# Binder design against the Dp-1 lysin NlpC/P60 domain

A loop tyrosine, ringed by binder side chains, marks this site on the NlpC/P60 domain of the lysin from pneumococcal phage Dp-1. All structures and binding outcomes here are computed, not measured.

Target sequence: MGVDIEKGVAWMQARKGRVSYSMDFRDGPDSYDCSSSMYYALRSAGASSAGWAVNTEYMHAWLIENGYELISENAPWDAKRGDIFIWGRKGASAGAGGHTGMFIDSDNIIHCNYAYDGISVNDHDERWYYAGQPYYYVYRLT

Starting minibinder, 73 residues: GIRFERLPSTPEEMIELLKEVGVYEETLEWYKRKYGVESDEEALAVARREFERYENPYEVLAFIYVRAEEARR

Predicted structure:
């Protein structure tokens, strides 16, 4: 019962380099945005249905409903495979106002993003730095 | 690394940032390829529409950085 991190990672990895980024066509199979890709990845991994592919703003509540715990709010942490980050302050992170993805190790994230037009693996802190060091939250499965 | 003294907040500021980092022409070519448009004018119009959608510049800044990385390769 509950979310299986490895299934979520596998869903994202199977689509790396094979889909594009679109906020308009965010429900797949050919394109997703940052939060919709996380939604469908975690749904494949056992997460509960929200009835829609959640936006970045709603992800906070949805992750908590699925057994995640907030482990950092804009503070250093030791990143671990399966951690979900959310960039953008609550209240200002819906749609294009935020970003999200999943750590696959202590340094790297897999995420659907505009810059690479789809799902790519990147160093989180490098992307965060060049994105202007947005305020962030990190969730970890309990 | 690069420091942003203030974040761009309008499409025009984002376009100026493309010029400042030296990837304006490369970016127009990127839009031509992605959207199948032929002219610089059309590509710029598409870029403006895309940039206008972002309330916070995170994806646009990351996009500009990637264009700069690719131009250096």
């Amino acid at each position: 019962m509950g979310v299986d991190i490895e299934k979520g990672v596998a869903w994202m990895q199977a689509r790396k380099g094979r889909v594009s980024y679109s906020m308009d066509f965010r429900d797949g199979p050919d394109s997703y945005d940052c939060s919709s890709s996380m939604y469908y990845a975690l749904r494949s991994a056992g997460a509960s249905s929200a009835g829609w592919a959640v936006n970045t703003e709603y992800m906070h509540a949805w992750l908590i409903e699925n057994g995640y715990e907030l482990i950092s709010e804009n503070a250093p942490w030791d990143a671990k495979r399966g951690d979900i980050f959310i960039w953008g302050r609550k209240g200002a992170s819906a749609g294009a106002g935020g970003h999200t993805g999943m750590f696959i190790d202590s340094d790297n994230i897999i995420h659907c993003n505009y810059a690479y037009d789809g799902i790519s693996v990147n160093d989180h802190d490098e992307r965060w730095y060049y994105a202007g060091q947005p305020y962030y939250y990190v969730y970890r499965l309990t | 690394g690069i420091r942003f003294e203030r974040l761009p907040s309008t499409p025009e500021e984002m376009i100026e940032l493309l010029k400042e980092v030296g990837v304006y022409e490369e970016t127009l070519e990127w839009y031509k390829r992605k959207y199948g448009v032929e002219s610089d004018e059309e590509a710029l119009a598409v870029a403006r529409r895309e940039f206008e959608r972002y309330e916070n510049p995170y994806e646009v800044l990351a996009f500009i950085y990637v264009r700069a990385e690719e131009a250096r390769r």

That tyrosine is the target's Tyr114. Each step mutates the binder and is compared with the reference, the best design so far, which stays unless a step replaces it.

## Around target Tyr114 and Ala131

Problem: Binder Lys34 forms a salt bridge with target Asp117, Tyr54 rests against target Met23, Ala96 and Tyr114, and Leu61 meets target Ala131. What does Lys34Glu + Tyr54Phe + Leu61Arg do?

Solution: It brings a large predicted loss. The binder cannot be placed reliably, so its new contacts are unknown. Glu34 may repel target Asp117, but no mutation is isolated.

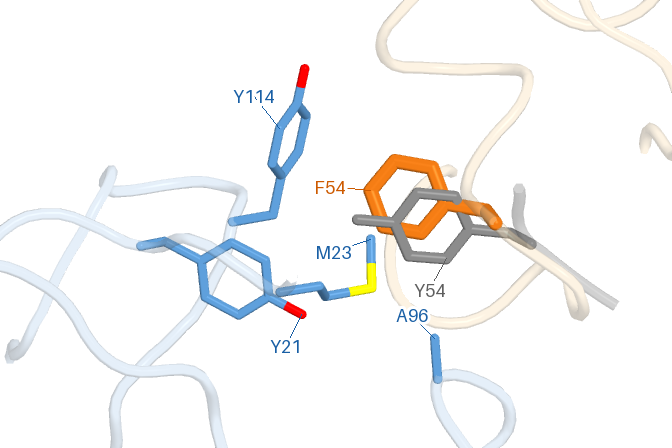
Tyr54Phe, old side chain gray and new orange, with target Tyr21, Met23, Ala96 and Tyr114 in blue. Only one of the repeated predictions is pictured each time, with dashes for its possible hydrogen bonds; a bond that most other predictions lack is treated as absent in the text.

Problem: Binder Leu61 touches target Ala131, while Ala62 only grazes target Ala115 and Tyr130. How does Leu61Asn + Ala62Asp fare?

Solution: It is predicted to be advantageous and becomes the reference. Asn61 hydrogen-bonds to the target's Tyr130 backbone, and Asp62 forms a salt bridge with its Arg127. Either polar pairing could explain the gain.

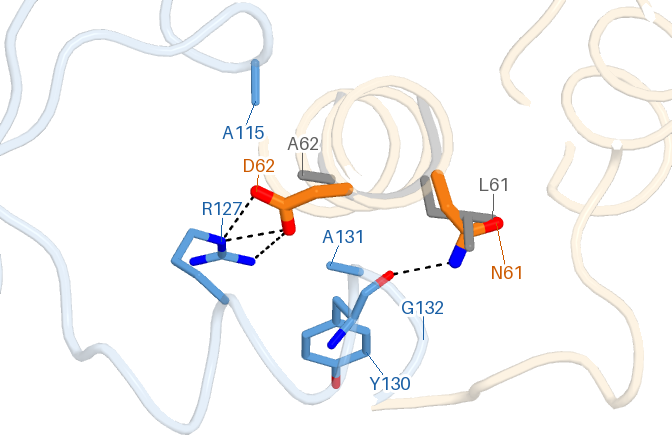
Leu61Asn + Ala62Asp beside target Arg127, Tyr130 and Ala131.

Problem: Binder Tyr58 contacts target Gly88, Ala131 and Pro134, Glu59 hydrogen-bonds to target His99 and the Tyr114 backbone, and Phe63 covers target Tyr114 and Ala115. What follows from Tyr58Trp + Glu59Ser + Phe63Ile?

Solution: This is a far poorer predicted binder. Trp58 reaches target Trp87 and Ile63 keeps the same partners, but Ser59 scarcely reaches the target. Binder Tyr31 and Glu50 also lose hydrogen bonds to target Tyr114, suggesting a looser hold on that loop.

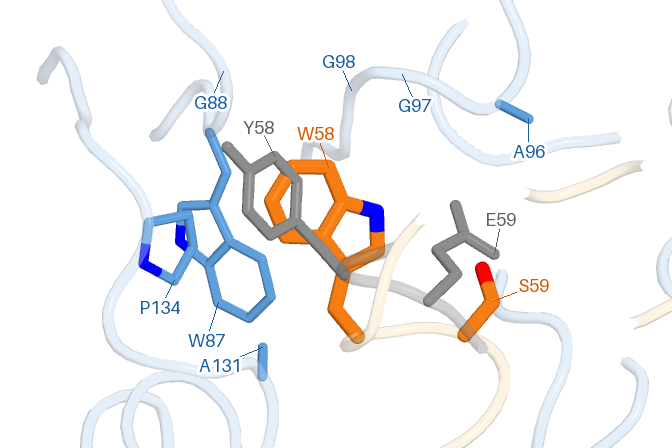
Tyr58Trp + Glu59Ser with target Trp87, Gly97, Ala131 and Pro134.

Problem: Besides making its hydrogen bonds, binder Glu59 lies against target Tyr21, His99 and Tyr114. What does Glu59Asp do alone?

Solution: It is predicted to be tolerated, with little change, and is not kept. The shorter acid touches only target Tyr114. New contacts elsewhere, including a hydrogen bond from binder Asn56 to the target's Gly97 backbone, may compensate.

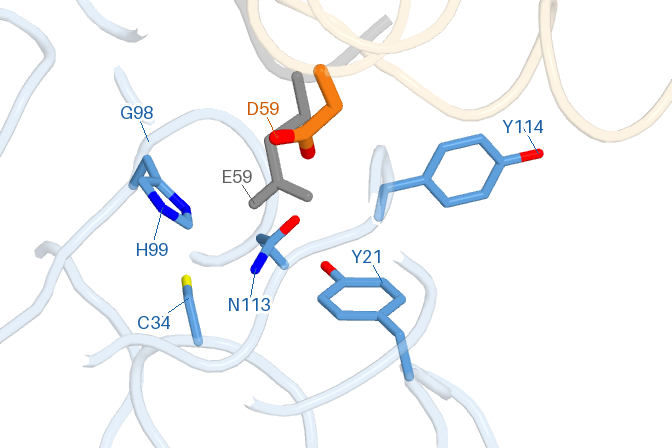
Glu59Asp near target Tyr21, His99 and Tyr114.

## The target's Tyr129 helix and neighboring loops

Problem: Binder Arg3 hydrogen-bonds to target Gln133 and the Tyr129 backbone, Leu7 touches target Gly132, and Asn56 meets target Gly97. What happens with Arg3Ser + Leu7Arg + Asn56Asp?

Solution: The design is predicted to bind more weakly. Asp56 stays against target Gly97, but Ser3 has no lasting contact and Arg7 only brushes the surface. The binder's N-terminal loop probably loses some grip.

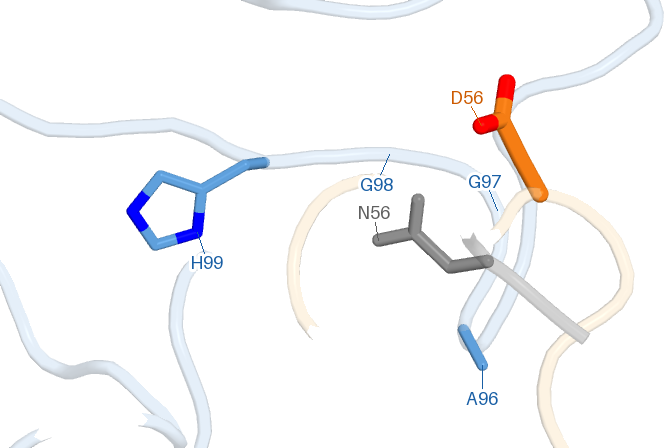
Asn56Asp beside target Ala96, Gly97, Gly98 and His99.

Problem: Binder Leu7 meets target Gly132, Phe63 covers target Tyr114 and Ala115, and Val66 sits against target Ala115 and Tyr116. What of Leu7Val + Phe63Leu + Val66Phe?

Solution: It is predicted to be severely damaging. Val7 makes only faint contact, Leu63 loses target Tyr114, and Phe66 extends to target Glu126, Arg127 and Tyr130. The binder shifts, perhaps because the ring at 66 needs more room.

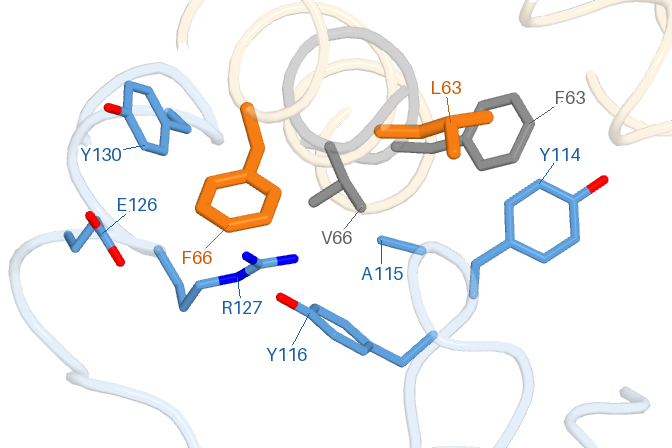
Phe63Leu + Val66Phe with target Tyr114, Tyr116, Arg127 and Tyr130.

Problem: Binder Glu59 hydrogen-bonds to target His99, Asp62 pairs with target Arg127, and Phe63 lies on target Tyr114 and Ala115. How does Glu59Asp + Asp62Glu + Phe63Trp compare?

Solution: It is a predicted loss. Glu62 and Trp63 keep those partners, but the binder moves and Asp59 ends up at target Ala131. Since Glu59Asp alone is tolerated, the larger side chains, or the combination, are likelier causes.

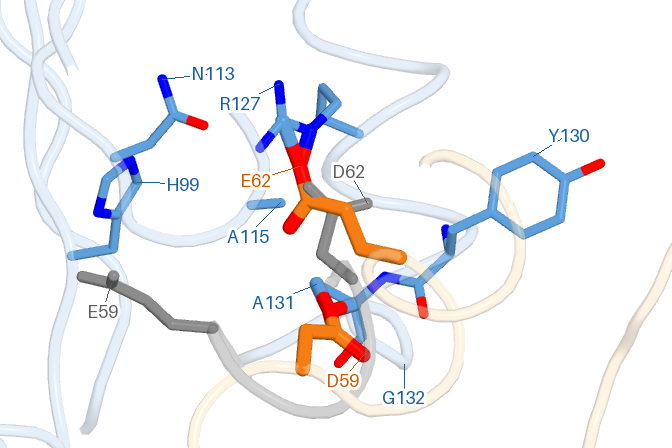
Glu59Asp + Asp62Glu with target His99, Arg127 and Ala131.

Problem: Binder Ile2 grazes target Tyr130, Ala45 has no stable target contact, and Tyr54 meets target Tyr21, Met23 and Tyr114. What does Ile2Leu + Ala45Glu + Tyr54Leu bring?

Solution: A slight predicted gain makes it the reference. Leu2 settles against target Tyr130, Leu54 retains target Met23 and Tyr114, and Glu45 remains unengaged. Binder Glu59 gains a hydrogen bond to target Tyr21. Either new contact may help.

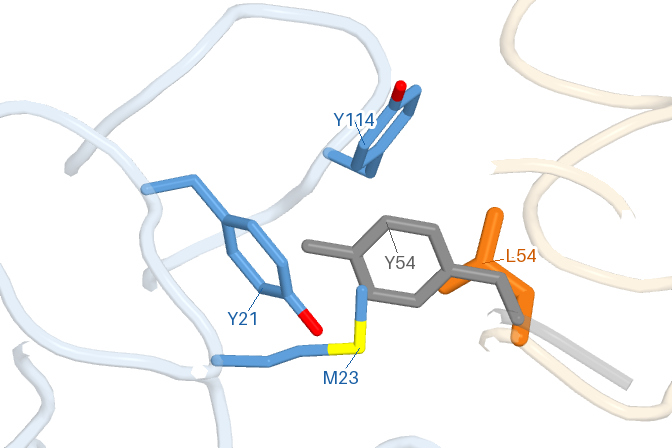
Tyr54Leu among target Tyr21, Met23 and Tyr114.

Problem: Binder Phe4 leans on target Tyr129 and Tyr130, while Met14 and Phe51 lack steady target contacts. What results from Phe4Ile + Met14Phe + Phe51Tyr?

Solution: It is predicted to diminish binding. None of the new side chains holds the target, and binder Glu59 loses its hydrogen bond to target Tyr21. Altered packing within the binder might contribute.

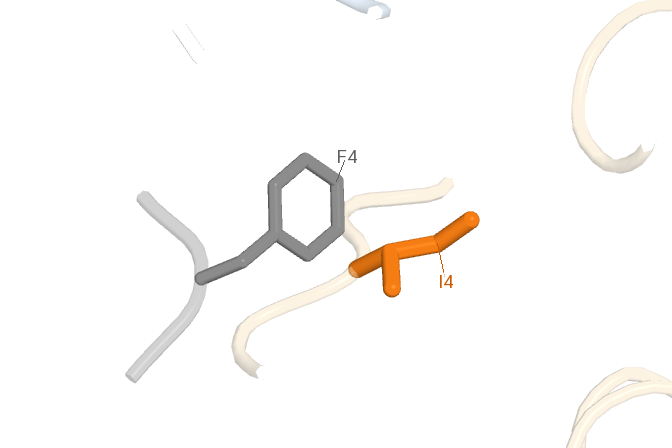
Phe4Ile, with the old binder overlaid on the new pose and no target residue near enough to draw.

## Between target Tyr21, His99 and Tyr114

Problem: Binder Trp30 rests on target Asp117, and Glu59 hydrogen-bonds to target Tyr21 and His99. What is the effect of Trp30Phe + Glu59Gln?

Solution: The result is a poorer predicted binder. Phe30 still touches target Asp117. Gln59 keeps the bond to target Tyr21 and trades the one to His99 for the Tyr114 backbone. These contacts do not clearly explain the loss.

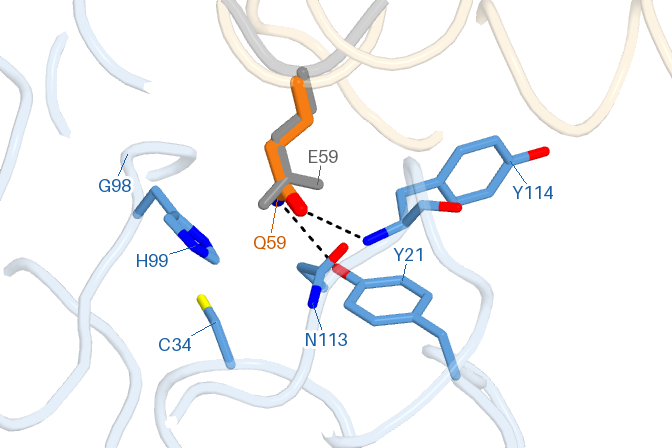
Glu59Gln near target Tyr21, His99 and Tyr114.

Problem: Binder Phe4 contacts target Tyr129 and Tyr130, Lys19 has no steady target partner, and Glu59 bonds to target Tyr21 and His99. How does Phe4Ile + Lys19Arg + Glu59Gln fare?

Solution: It is predicted to bind more tightly and becomes the reference. Ile4 keeps both tyrosine contacts, and its backbone hydrogen-bonds to target Tyr129. Gln59 bonds to target Tyr21 and the Tyr114 backbone. Both mutations also appear in earlier losses, so context seems to matter, and none of the three earns sole credit.

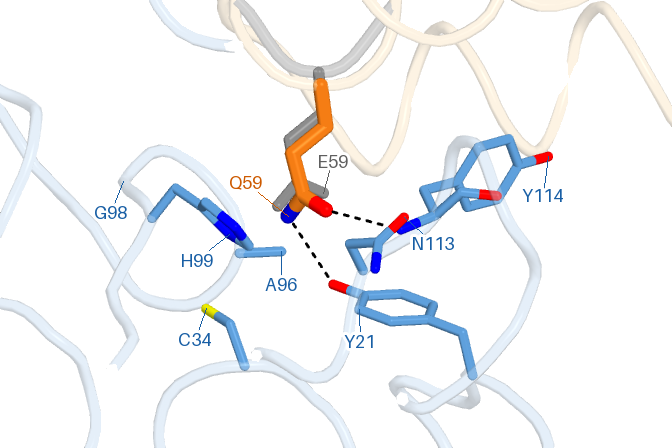
Glu59Gln with target Tyr21, Ala96, Gly98, His99 and Tyr114.

Problem: Binder Leu54 touches target Met23 and Tyr114. What does Leu54Phe do?

Solution: It is predicted to boost binding and is carried forward. Phe54 adds contacts with target Tyr21 and Ala96, probably because its broad ring fills this largely nonpolar patch better. That suggests the first step's loss comes from its other mutations or their context.

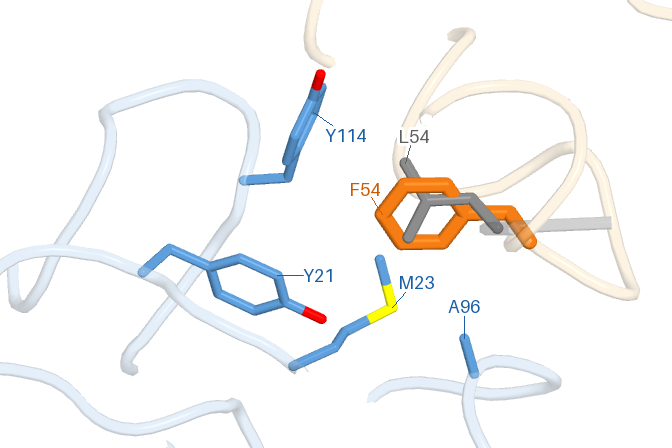
Leu54Phe among target Tyr21, Met23, Ala96 and Tyr114.

Problem: Binder Phe54 spans that patch, and Phe63 covers target Tyr114 and Ala115. What happens with Phe54Met + Phe63Val?

Solution: The design is predicted to bind far more weakly. Met54 loses target Tyr21, Val63 keeps its partners, and the binder's N-terminal backbone loses its hydrogen bonds to target Tyr129 and Tyr130. One or both rings may help seat the whole binder.

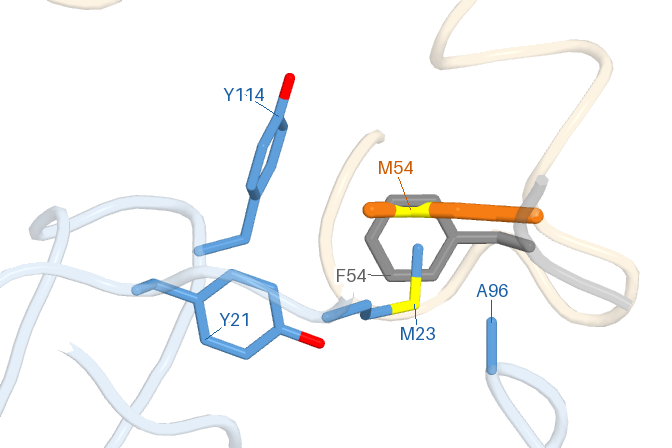
Phe54Met among target Tyr21, Met23, Ala96 and Tyr114.

## Along the target's Tyr114–Asp117 stretch

Problem: Binder Tyr31 hydrogen-bonds to target Tyr114, Gln59 to target Tyr21 and the Gly98 and Tyr114 backbones, and Arg67 to the target's Ala115 backbone. What of Tyr31Val + Gln59Phe + Arg67Trp?

Solution: The predicted loss is large. Val31 and Trp67 make no lasting contact, while Phe59 lies against target Ala96, Gly98 and His99. All those hydrogen bonds vanish, and nonpolar contact apparently does not replace them.

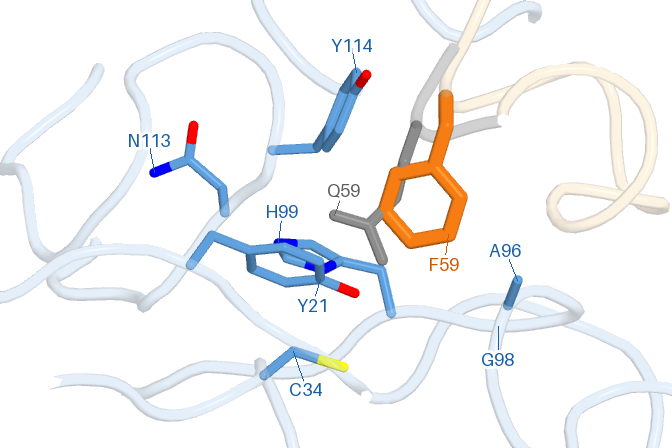
Gln59Phe near target Tyr21, Gly98, His99 and Tyr114.

Problem: Binder Glu55 rests against target Gly97. How does Glu55Met compare?

Solution: It is predicted to be damaging. Met55 meets target Tyr114 instead, and the binder's N-terminal backbone bonds disappear again. The hydrophobic side chain may draw its loop into a less favorable position.

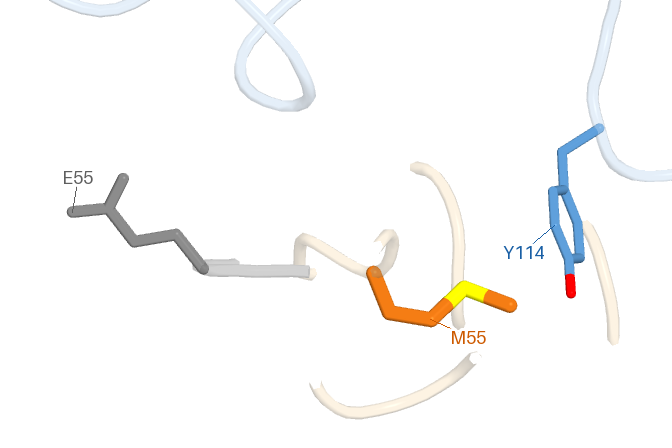
Glu55Met beside target Tyr114, with the old binder overlaid on the new pose.

Problem: Binder Trp30 touches target Asp117, and Glu55 touches target Gly97. What follows from Trp30Phe + Glu55Met?

Solution: The pair is predicted to diminish binding. The binder shifts, Phe30 adds contact with target Tyr114, and Met55 finds no steady partner. The N-terminal backbone bonds go, as with Glu55Met alone, so that mutation may suffice to explain the loss.

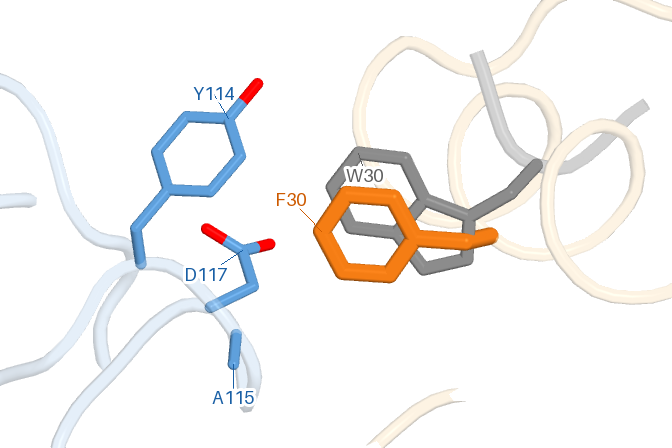
Trp30Phe beside target Tyr114, Ala115 and Asp117.

## The whole interface

The best design, a far better predicted binder than the start, carries Ile2Leu + Phe4Ile + Lys19Arg + Ala45Glu + Tyr54Phe + Glu59Gln + Leu61Asn + Ala62Asp. Its interface is modelled with confidence.

Final sequence: GLRIERLPSTPEEMIELLREVGVYEETLEWYKRKYGVESDEEALEVARREFERFENPYQVNDFIYVRAEEARR

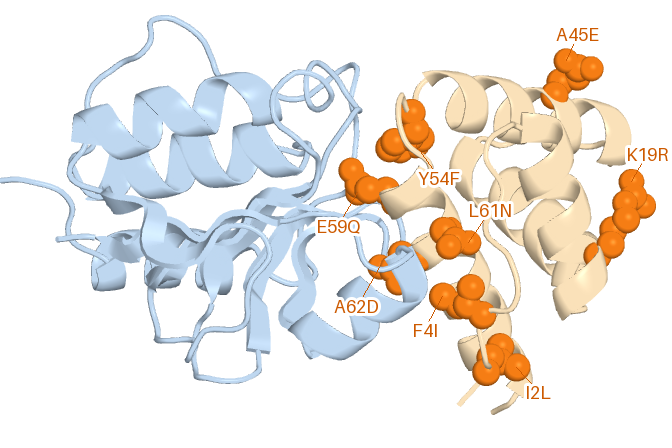
The final complex, target pale blue and binder pale orange, with side chains that differ from the start as orange spheres.

The predictions favor enclosing target Tyr114 with aromatic rings at binder positions 54 and 63 and hydrogen bonds from binder Tyr31 and Glu50. Phe54 has direct support, whereas Phe63 is replaced only in combinations, all of them predicted losses. Binder position 59 suits a polar side chain: Gln appears in the best design, and Glu and Asp perform similarly to each other.

At the target's Arg127–Ala131 helix, the predictions favor binder Asn61 and Asp62 together, with Leu2 and Ile4 close enough for backbone hydrogen bonds. They disfavor Met in place of binder Glu55. Less certainly, since these mutations come in groups, they disfavor an acid facing target Asp117, a bulky ring at binder position 66, and removing the hydrogen-bonding groups at binder positions 31, 59 and 67.